Biochemist: A lysine stands out at this site, on a loop it shares with acidic and hydrophobic residues. The target is PurS, a subunit of phosphoribosylformylglycinamidine synthase, from the Terrabacteria group: MAKVVVDVMPKAEILDPQGQAVAGALARLGVDGVGDVRQGKHFELEVDDSVDDETLQRVAATLLANPVIEDWVVTRA

The starting antibody Fv is: VH: EVQLVESGGGLVKPGGSLKLSCAASGFTFSNYYMSWVRQSPEKRLEWVAEVNKDGSEKYYPDTLTGRFTISRDNAKNTLYLEMTSLRSEDTAMYYCASGERGRSYWGQGTLVTVSA VL: DIVMTQSPSSLAVSVGEKVTMSCRSSQSLLLEDYGTNGLAWFQQKPGQSPKMLIYWASTRASGVPDRFTGSGSGTDFTLTISSVQAEDLAVYYCKQFYSYYTFGGGTKLEIK

The predicted pose of the binder on its target:
Amino acid sequence: MAKVVVDVMPKAEILDPQGQAVAGALARLGVDGVGDVRQGKHFELEVDDSVDDETLQRVAATLLANPVIEDWVVTRA
Amino acid sequence: EVQLVESGGGLVKPGGSLKLSCAASGFTFSNYYMSWVRQSPEKRLEWVAEVNKDGSEKYYPDTLTGRFTISRDNAKNTLYLEMTSLRSEDTAMYYCASGERGRSYWGQGTLVTVSA
Amino acid sequence: DIVMTQSPSSLAVSVGEKVTMSCRSSQSLLLEDYGTNGLAWFQQKPGQSPKMLIYWASTRASGVPDRFTGSGSGTDFTLTISSVQAEDLAVYYCKQFYSYYTFGGGTKLEIK
């Protein structure tokens, strides 16, 4: 078994409504100096050594991320 | 200021080929997915292609038959669309497009006319 | 593919009047992880490229006047112009970004 990390973030062109909600809350709390906030997802997978990079990219693109609005990075530990 | 400038359009006979270019400036080109969108003479808008940040993944609507290839050269800040086996229904204004944080940026377009 | 249907195809109003136009999708555009819909509205003035007005069904893009309002959820969406101005002469398109991208056929707004 090997550890794999998949980090998922909204694409740069996407207006992140969850990040905007956080930024608004910080302003209401009087926290200054925080500009843009963007929220993502972090997945940690334990995979059989036989699972190749092509399969991991397909898992990320079809199940872990929404490829229309999100970008992802697969990293082997 | 973000700028997208398309070129390479023109008149071509059915079955012919064209390669469109889009010169990008005013932003870090390699951080953004890029797209082509076309507009027919009847003003219908149709997404044509998208490419990810490093050019490794390319996406097309099911309705296109694989006659179009999107690519990018991040060293030159340039997006490309290669079109082959052109048909009369491919006649359109072709736009290069990108976005940032809920804003969309479109070039002025390059006209492709496919006519016998 | 998700089919986007806009109505009416055209309309004409006087300056100051309220305008509503409809966009309907063949399936729900709700992105549950984001709590909103993958729908945008674009304005295309004569001789210009399209410009985004509304994102996530109801969020105005930067610099878009308050008279433009997007509403709706699921399969039924509306763009409203509360008091039409002469410069609003344009074709208005909806676009889904739930499953890649499809545009509606457009609604042409004319000023009497």
């Amino acid at each position: 078994m090997a550890k794999v990390v998949v980090d998922v973030m909204p694409k740069a062109e996407i207006l992140d409504p969850q990040g905007q909600a956080v930024a608004g809350a910080l302003a209401r709390l009087g926290v200054d100096g925080v500009g843009d906030v963007r929220q993502g997802k972090h997945f940690e997978l334990e995979v059989d050594d036989s699972v190749d990079d092509e399969t991991l990219q397909r898992v990320a693109a079809t199940l872990l991320a929404n490829p229309v609005i999100e970008d992802w990075v697969v990293t082997r530990a | 200021e973000v700028q997208l400038v398309e070129s390479g359009g023109g008149l071509v006979k059915p079955g012919g080929s064209l390669k469109l270019s889009c010169a990008a400036s005013g932003f870090t080109f390699s951080n953004y997915y890029m797209s082509w969108v076309r507009q027919s003479p009847e003003k219908r808008l149709e997404w044509v292609a998208e490419v990810n940040k490093d050019g490794s993944e390319k996406y097309y609507p099911d309705t296109l038959t694989g006659r179009f290839t999107i690519s990018r050269d991040n060293a030159k800040n340039t997006l490309y669309l290669e079109m082959t086996s052109l048909r009369s229904e491919d006649t359109a204004m072709y736009y290069c497009a990108s976005g940032e944080r809920g804003r969309s940026y479109w070039g002025q377009g390059t006209l492709v006319t496919v006519s016998a | 593919d998700i089919v986007m249907t806009q109505s009416p195809s055209s309309l004409a109003v006087s300056v100051g009047e309220k305008v509503t136009m409809s966009c309907r999708s063949s399936q729900s555009l709700l992105l549950e992880d984001y709590g909103t819909n993958g729908l945008a509205w674009f304005q295309q003035k004569p001789g210009q490229s399209p410009k985004m007005l509304i994102y996530w069904a109801s969020t105005r893009a930067s610099g878009v006047p308050d008279r433009f309002t997007g509403s709706g959820s699921g399969t039924d969406f509306t763009l409203t112009i509360s008091s039409v101005q002469a410069e609003d002469l344009a074709v208005y398109y909806c676009k889904q970004f739930y499953s890649y991208y499809t545009f509606g056929g457009g609604t042409k707004l004319e000023i009497k």

Structural biologist: That lysine is target K11, numbering sequentially along each chain. Every structure and binding effect here is computed, and none is measured.

Biochemist: Heavy G99 only grazes target E13. Does G99F gain or lose affinity against the start?

Structural biologist: It is predicted to lose a great deal. No reliable pose emerges, perhaps because there is no room for a ring.

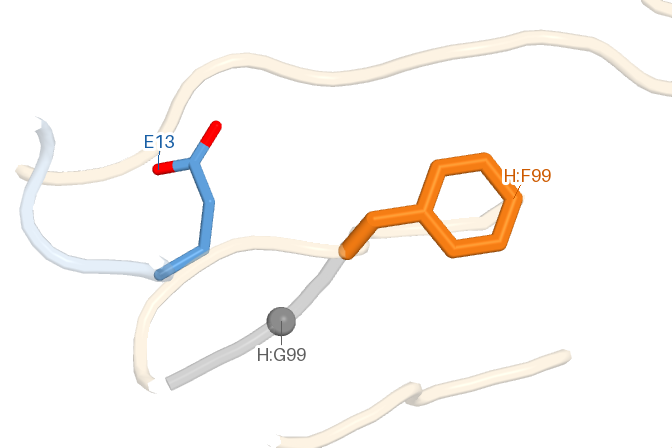
Heavy G99F laid onto the earlier pose near target E13, with the old side chain gray, the new one orange and target residues blue. In every panel, a dashed line is a polar contact in that particular model; the text counts only contacts that most of the models share.

Biochemist: Heavy R101 hydrogen-bonds to the backbone of target A12 and E13, forms a salt bridge with D36 and lies against the like-charged R38. What's the outcome of R101G?

Structural biologist: No meaningful predicted shift, so the start stays. Glycine just brushes E13 and I14, while heavy Y32 and R103 settle against E13. Arginine's attraction to D36 may be offset by repulsion from R38.

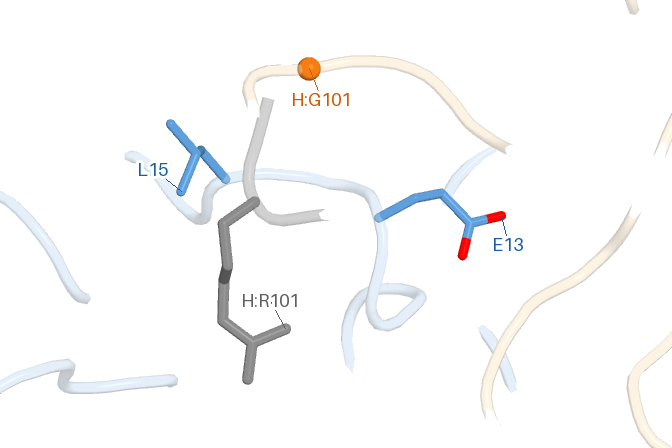
Heavy R101G, with the old binder laid onto the new pose, near target E13 and L15.

Biochemist: Should I prioritize heavy R101W, replacing that same arginine?

Structural biologist: No, predicted binding falls. Tryptophan rests against target L15, D36 and R38, but the hydrogen bonds and salt bridge go. A bulky ring probably suits this charged patch poorly.

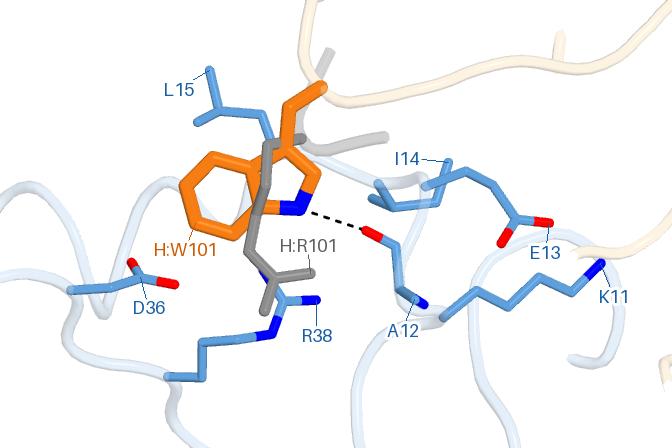
Heavy R101W beside target K11 through L15, D36 and R38.

Biochemist: Light F97 contacts target I69. Does heavy R101L/light F97H retain less affinity?

Structural biologist: Yes, far less in the prediction, with no dependable pose. Leucine among charges or histidine against a hydrophobic residue could be responsible; this mutant can't separate them.

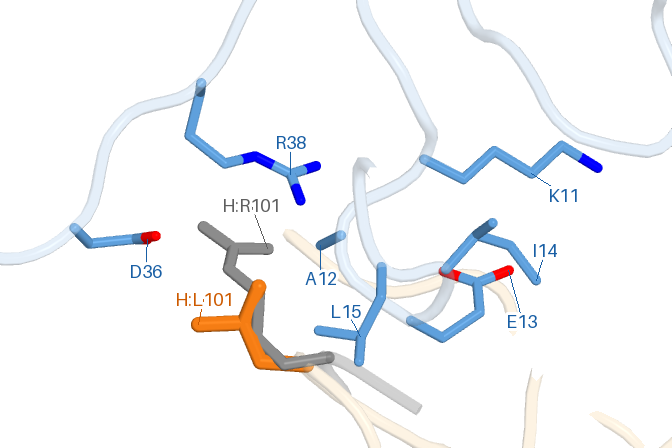
Heavy R101L beside target K11 through L15, D36 and R38.

Biochemist: Light Y55, in the framework, covers target I14 and L15. Does heavy R101N/light Y55M gain or lose?

Structural biologist: It gains predicted affinity and becomes the running best. Asparagine keeps the backbone bond to A12 and hydrogen-bonds to R38, while methionine still covers I14 and L15. Relieved repulsion and a more pliable hydrophobic contact are both plausible, so neither mutation gets sole credit.

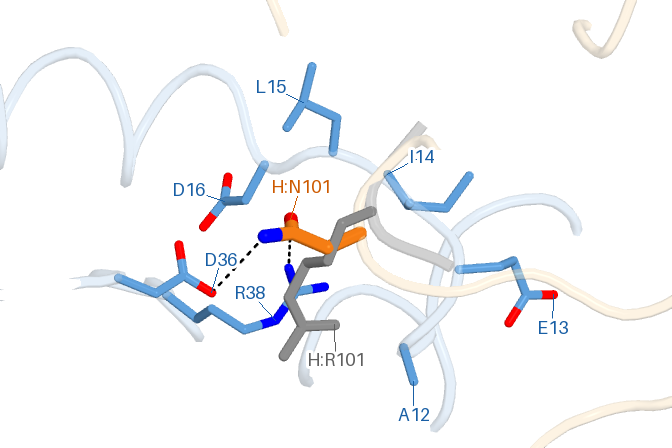
Heavy R101N beside target A12 through D16, D36 and R38.

Biochemist: Heavy G99 still skims target E13. What comes of G99I on this background?

Structural biologist: A large predicted reduction, and the pose is uncertain. A branched side chain may crowd the target loop.

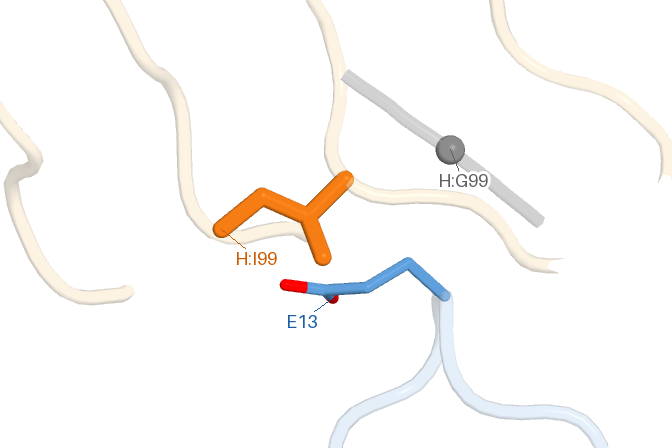
Heavy G99I laid onto the earlier pose near target E13.

Biochemist: Light Y100, in CDR-L3, leans on target V68. Should I prioritize Y100W?

Structural biologist: Yes, predicted binding rises, and we carry it forward. Tryptophan reaches P67 as well as V68, so its broader ring probably buries more of this hydrophobic loop.

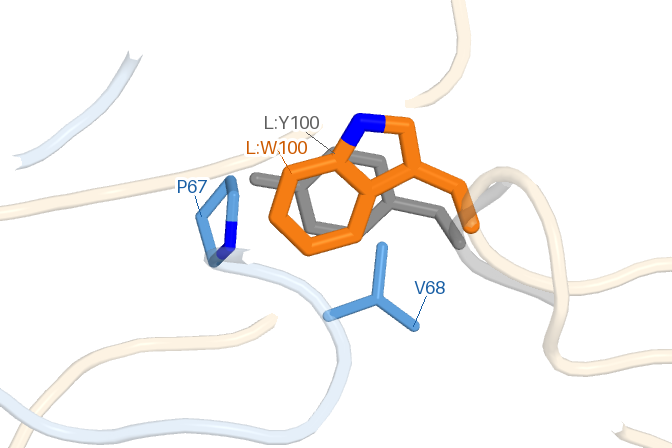
Light Y100W beside target P67 and V68.

Biochemist: Heavy G99 now lightly touches target A12 and E13. With the tryptophan in place, does G99I retain less affinity than the running best?

Structural biologist: Yes, much less, as modelled. Isoleucine presses on E13, but heavy G102 loses its backbone bond to E13 and heavy N101 its bond to R38. The bulk seems to displace CDR-H3.

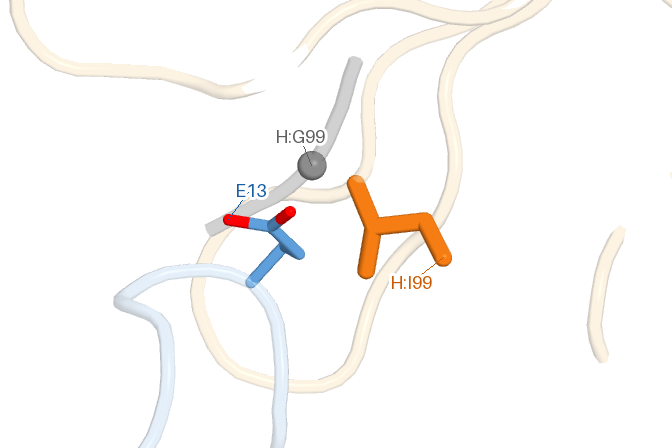
Heavy G99I beside target E13.

Biochemist: Light L31 grazes target N66 and I69. Does changing it along with that glycine, as heavy G99R/light L31F, gain or lose?

Structural biologist: It loses heavily in the prediction and has no trustworthy pose. The other G99 mutants make arginine the suspect, but L31F is never tested alone.

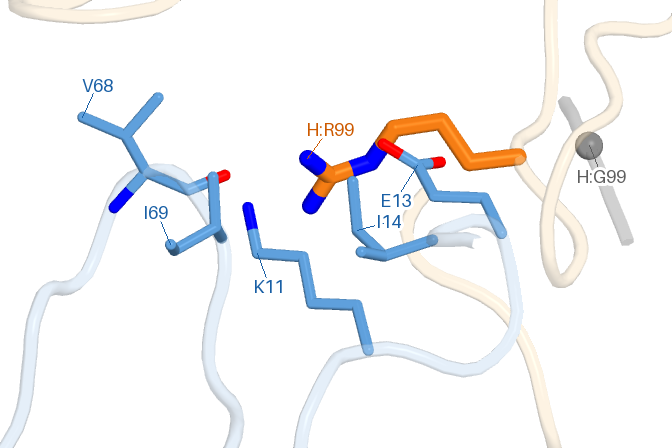
Heavy G99R laid onto the earlier pose near target K11, E13, I14, V68 and I69.

Biochemist: Light S99 sits at the edge of target V68. What's the outcome of S99F?

Structural biologist: No meaningful computed shift, so serine stays. Phenylalanine also only skims V68, suggesting a peripheral position. Light L31 and W56 pick up I69, without evident benefit.

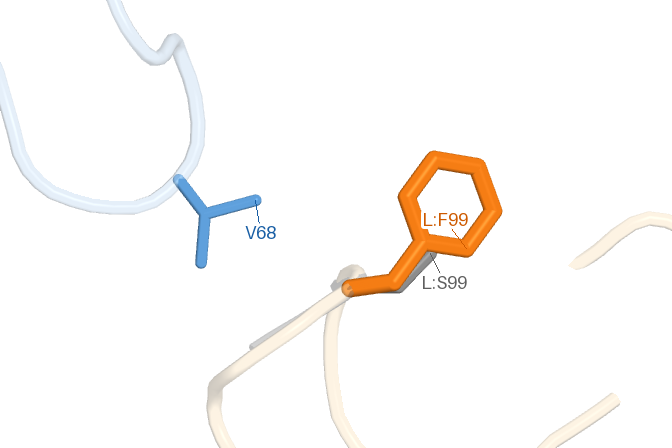
Light S99F beside target V68.

Biochemist: Should I prioritize heavy G99K, given that the glycine lies by acidic target E13?

Structural biologist: No, predicted binding falls sharply. Lysine meets I14 instead of pairing with E13. Heavy Y33 gains contacts with K11 and E13, but heavy E50 loses its salt bridge to K11, and heavy Y32 slips off A12. Space seems to matter more than charge here.

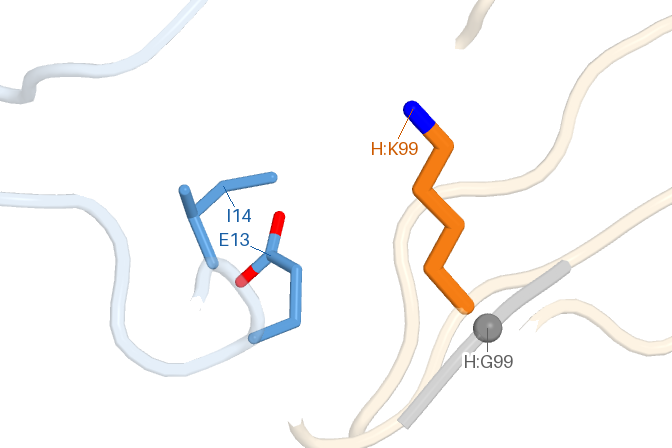
Heavy G99K, with the old binder laid onto the new pose, near target E13 and I14.

Biochemist: Heavy Y33 lies against target K11 and D71 and hydrogen-bonds to D71. Does Y33F retain less affinity?

Structural biologist: No, about the same is predicted, and we keep tyrosine. The ring holds both contacts without the hydrogen bond, while light Y101 gains one to K11. The hydroxyl looks dispensable.

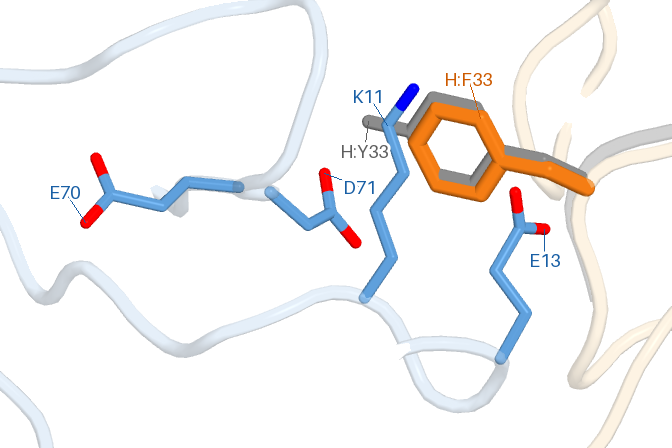
Heavy Y33F beside target K11, E13, E70 and D71.

Biochemist: Light D33 hydrogen-bonds through its backbone to target Q18, and light W100 covers P67 and V68. Does light D33S/W100L gain or lose?

Structural biologist: It loses a lot of predicted affinity. Serine hardly reaches Q18, and leucine hardly reaches V68. Losing the broad ring would fit the Y100W result, though either mutation could contribute.

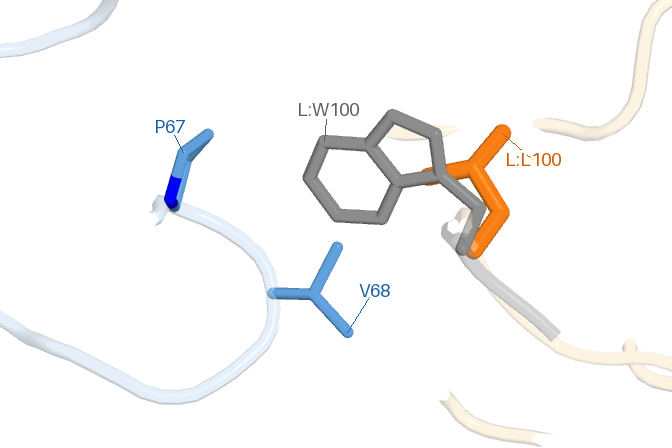
Light W100L beside target P67 and V68.

Biochemist: Heavy E50 forms a salt bridge with target K11 but sits near the like-charged E13. What's the outcome of E50Q?

Structural biologist: A large predicted reduction. Glutamine merely brushes K11 and P67. With size nearly unchanged, the likely cause is the lost salt bridge, outweighing any relief near E13.

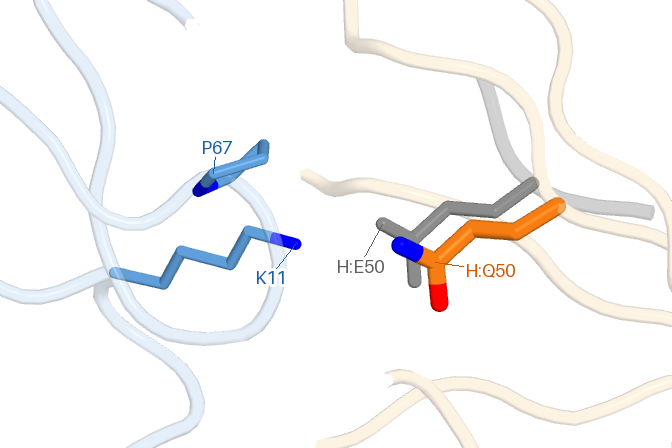
Heavy E50Q beside target K11 and P67.

Biochemist: Should I prioritize light D33N, at the residue whose backbone bonds to target Q18?

Structural biologist: No particular reason; predicted binding is about the same, so aspartate stays. The backbone bond survives, and the charge appears unnecessary. Light L31 and W56 gain I69, while W56 loses packing against L15.

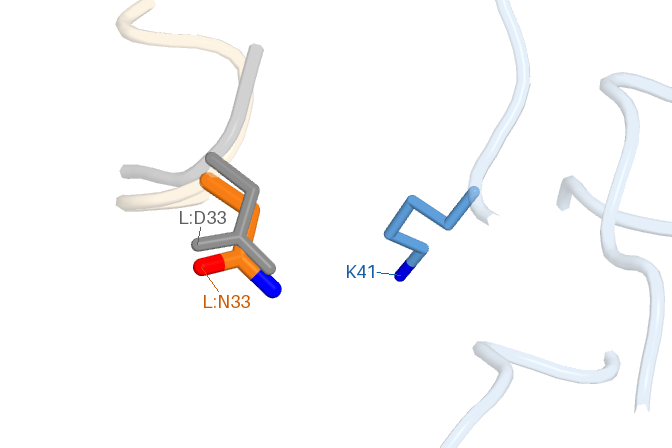
Light D33N shown with target K41.

Biochemist: Heavy Y32 rests on target A12. Does Y32H retain less affinity?

Structural biologist: No, it is predicted to hold more and becomes the running best. Histidine still rests on A12. Heavy K53 closes on D71 and light L31 and W56 on I69, while light D33's bond to Q18 and W56's packing against L15 go. Those I69 contacts also appear in neutral mutants, so the contacts don't clearly explain the gain.

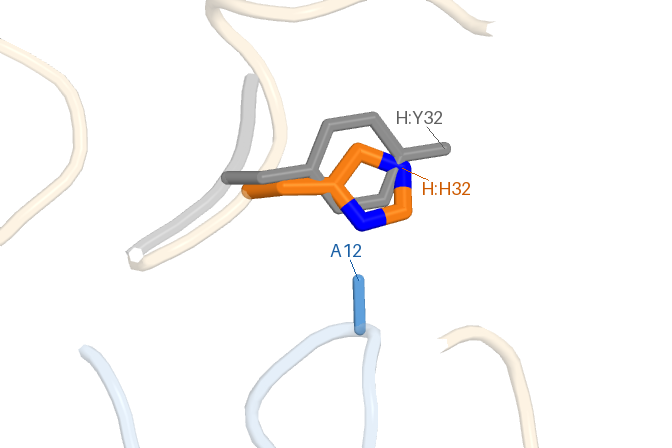
Heavy Y32H beside target A12.

Biochemist: Neither heavy E57 nor light A61 steadily touches the target. Does heavy E57K/light A61Q gain or lose?

Structural biologist: Neither, by the prediction, so we leave both out. The lysine hydrogen-bonds to target Q57 and lies against W72, and the glutamine grazes L15. Such rim contacts may be too exposed to add much.

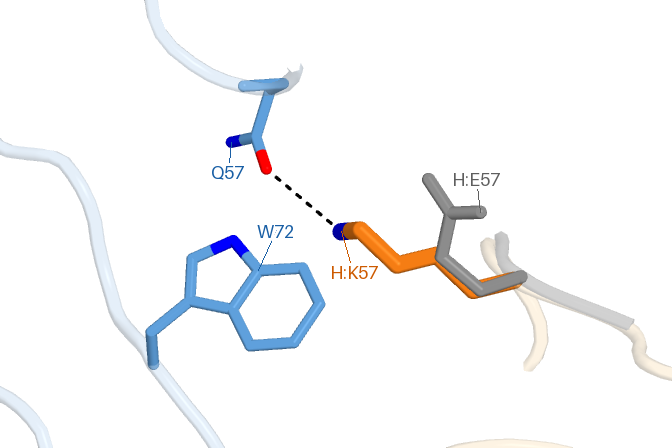
Heavy E57K beside target Q57 and W72.

Biochemist: Which design comes out best overall?

Structural biologist: The one with heavy Y32H/R101N and light Y55M/Y100W. It has a confidently modelled interface and is predicted to bind far better than the start: VH: EVQLVESGGGLVKPGGSLKLSCAASGFTFSNHYMSWVRQSPEKRLEWVAEVNKDGSEKYYPDTLTGRFTISRDNAKNTLYLEMTSLRSEDTAMYYCASGENGRSYWGQGTLVTVSA VL: DIVMTQSPSSLAVSVGEKVTMSCRSSQSLLLEDYGTNGLAWFQQKPGQSPKMLIMWASTRASGVPDRFTGSGSGTDFTLTISSVQAEDLAVYYCKQFYSWYTFGGGTKLEIK

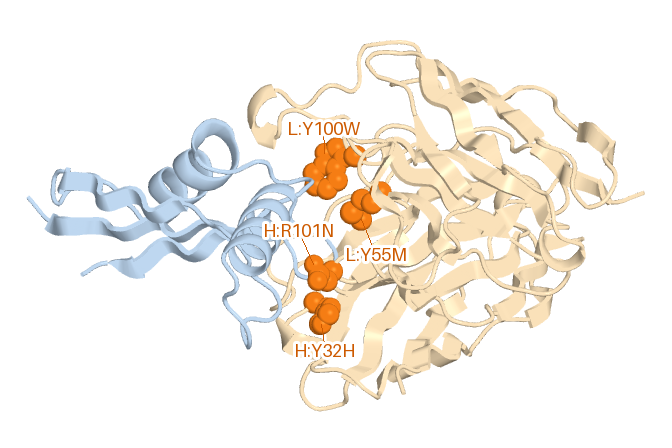
The final complex, with the target pale blue, the binder pale orange and side chains that differ from the start as orange spheres.

Biochemist: So what does this target want from a binder?

Structural biologist: The predictions favor an acid at heavy 50 for target K11, with an aromatic ring at heavy 33 and heavy K53 pairing with D71. They favor glycine at heavy 99, apparently letting CDR-H3 bond to the backbone of target A12 and E13, and histidine over tyrosine at heavy 32. Asparagine at heavy 101, facing D36 and R38, does well together with methionine at light 55.

The light chain supplies the hydrophobic cover: M55 and W56 around target I14 and L15, Y34 and F97 against I69, and a broad tryptophan at 100 across P67 and V68. The predictions argue against bulk at heavy 99, a large hydrophobic group at heavy 101 and neutralizing heavy E50, and they give little reward for extra contacts at the rim.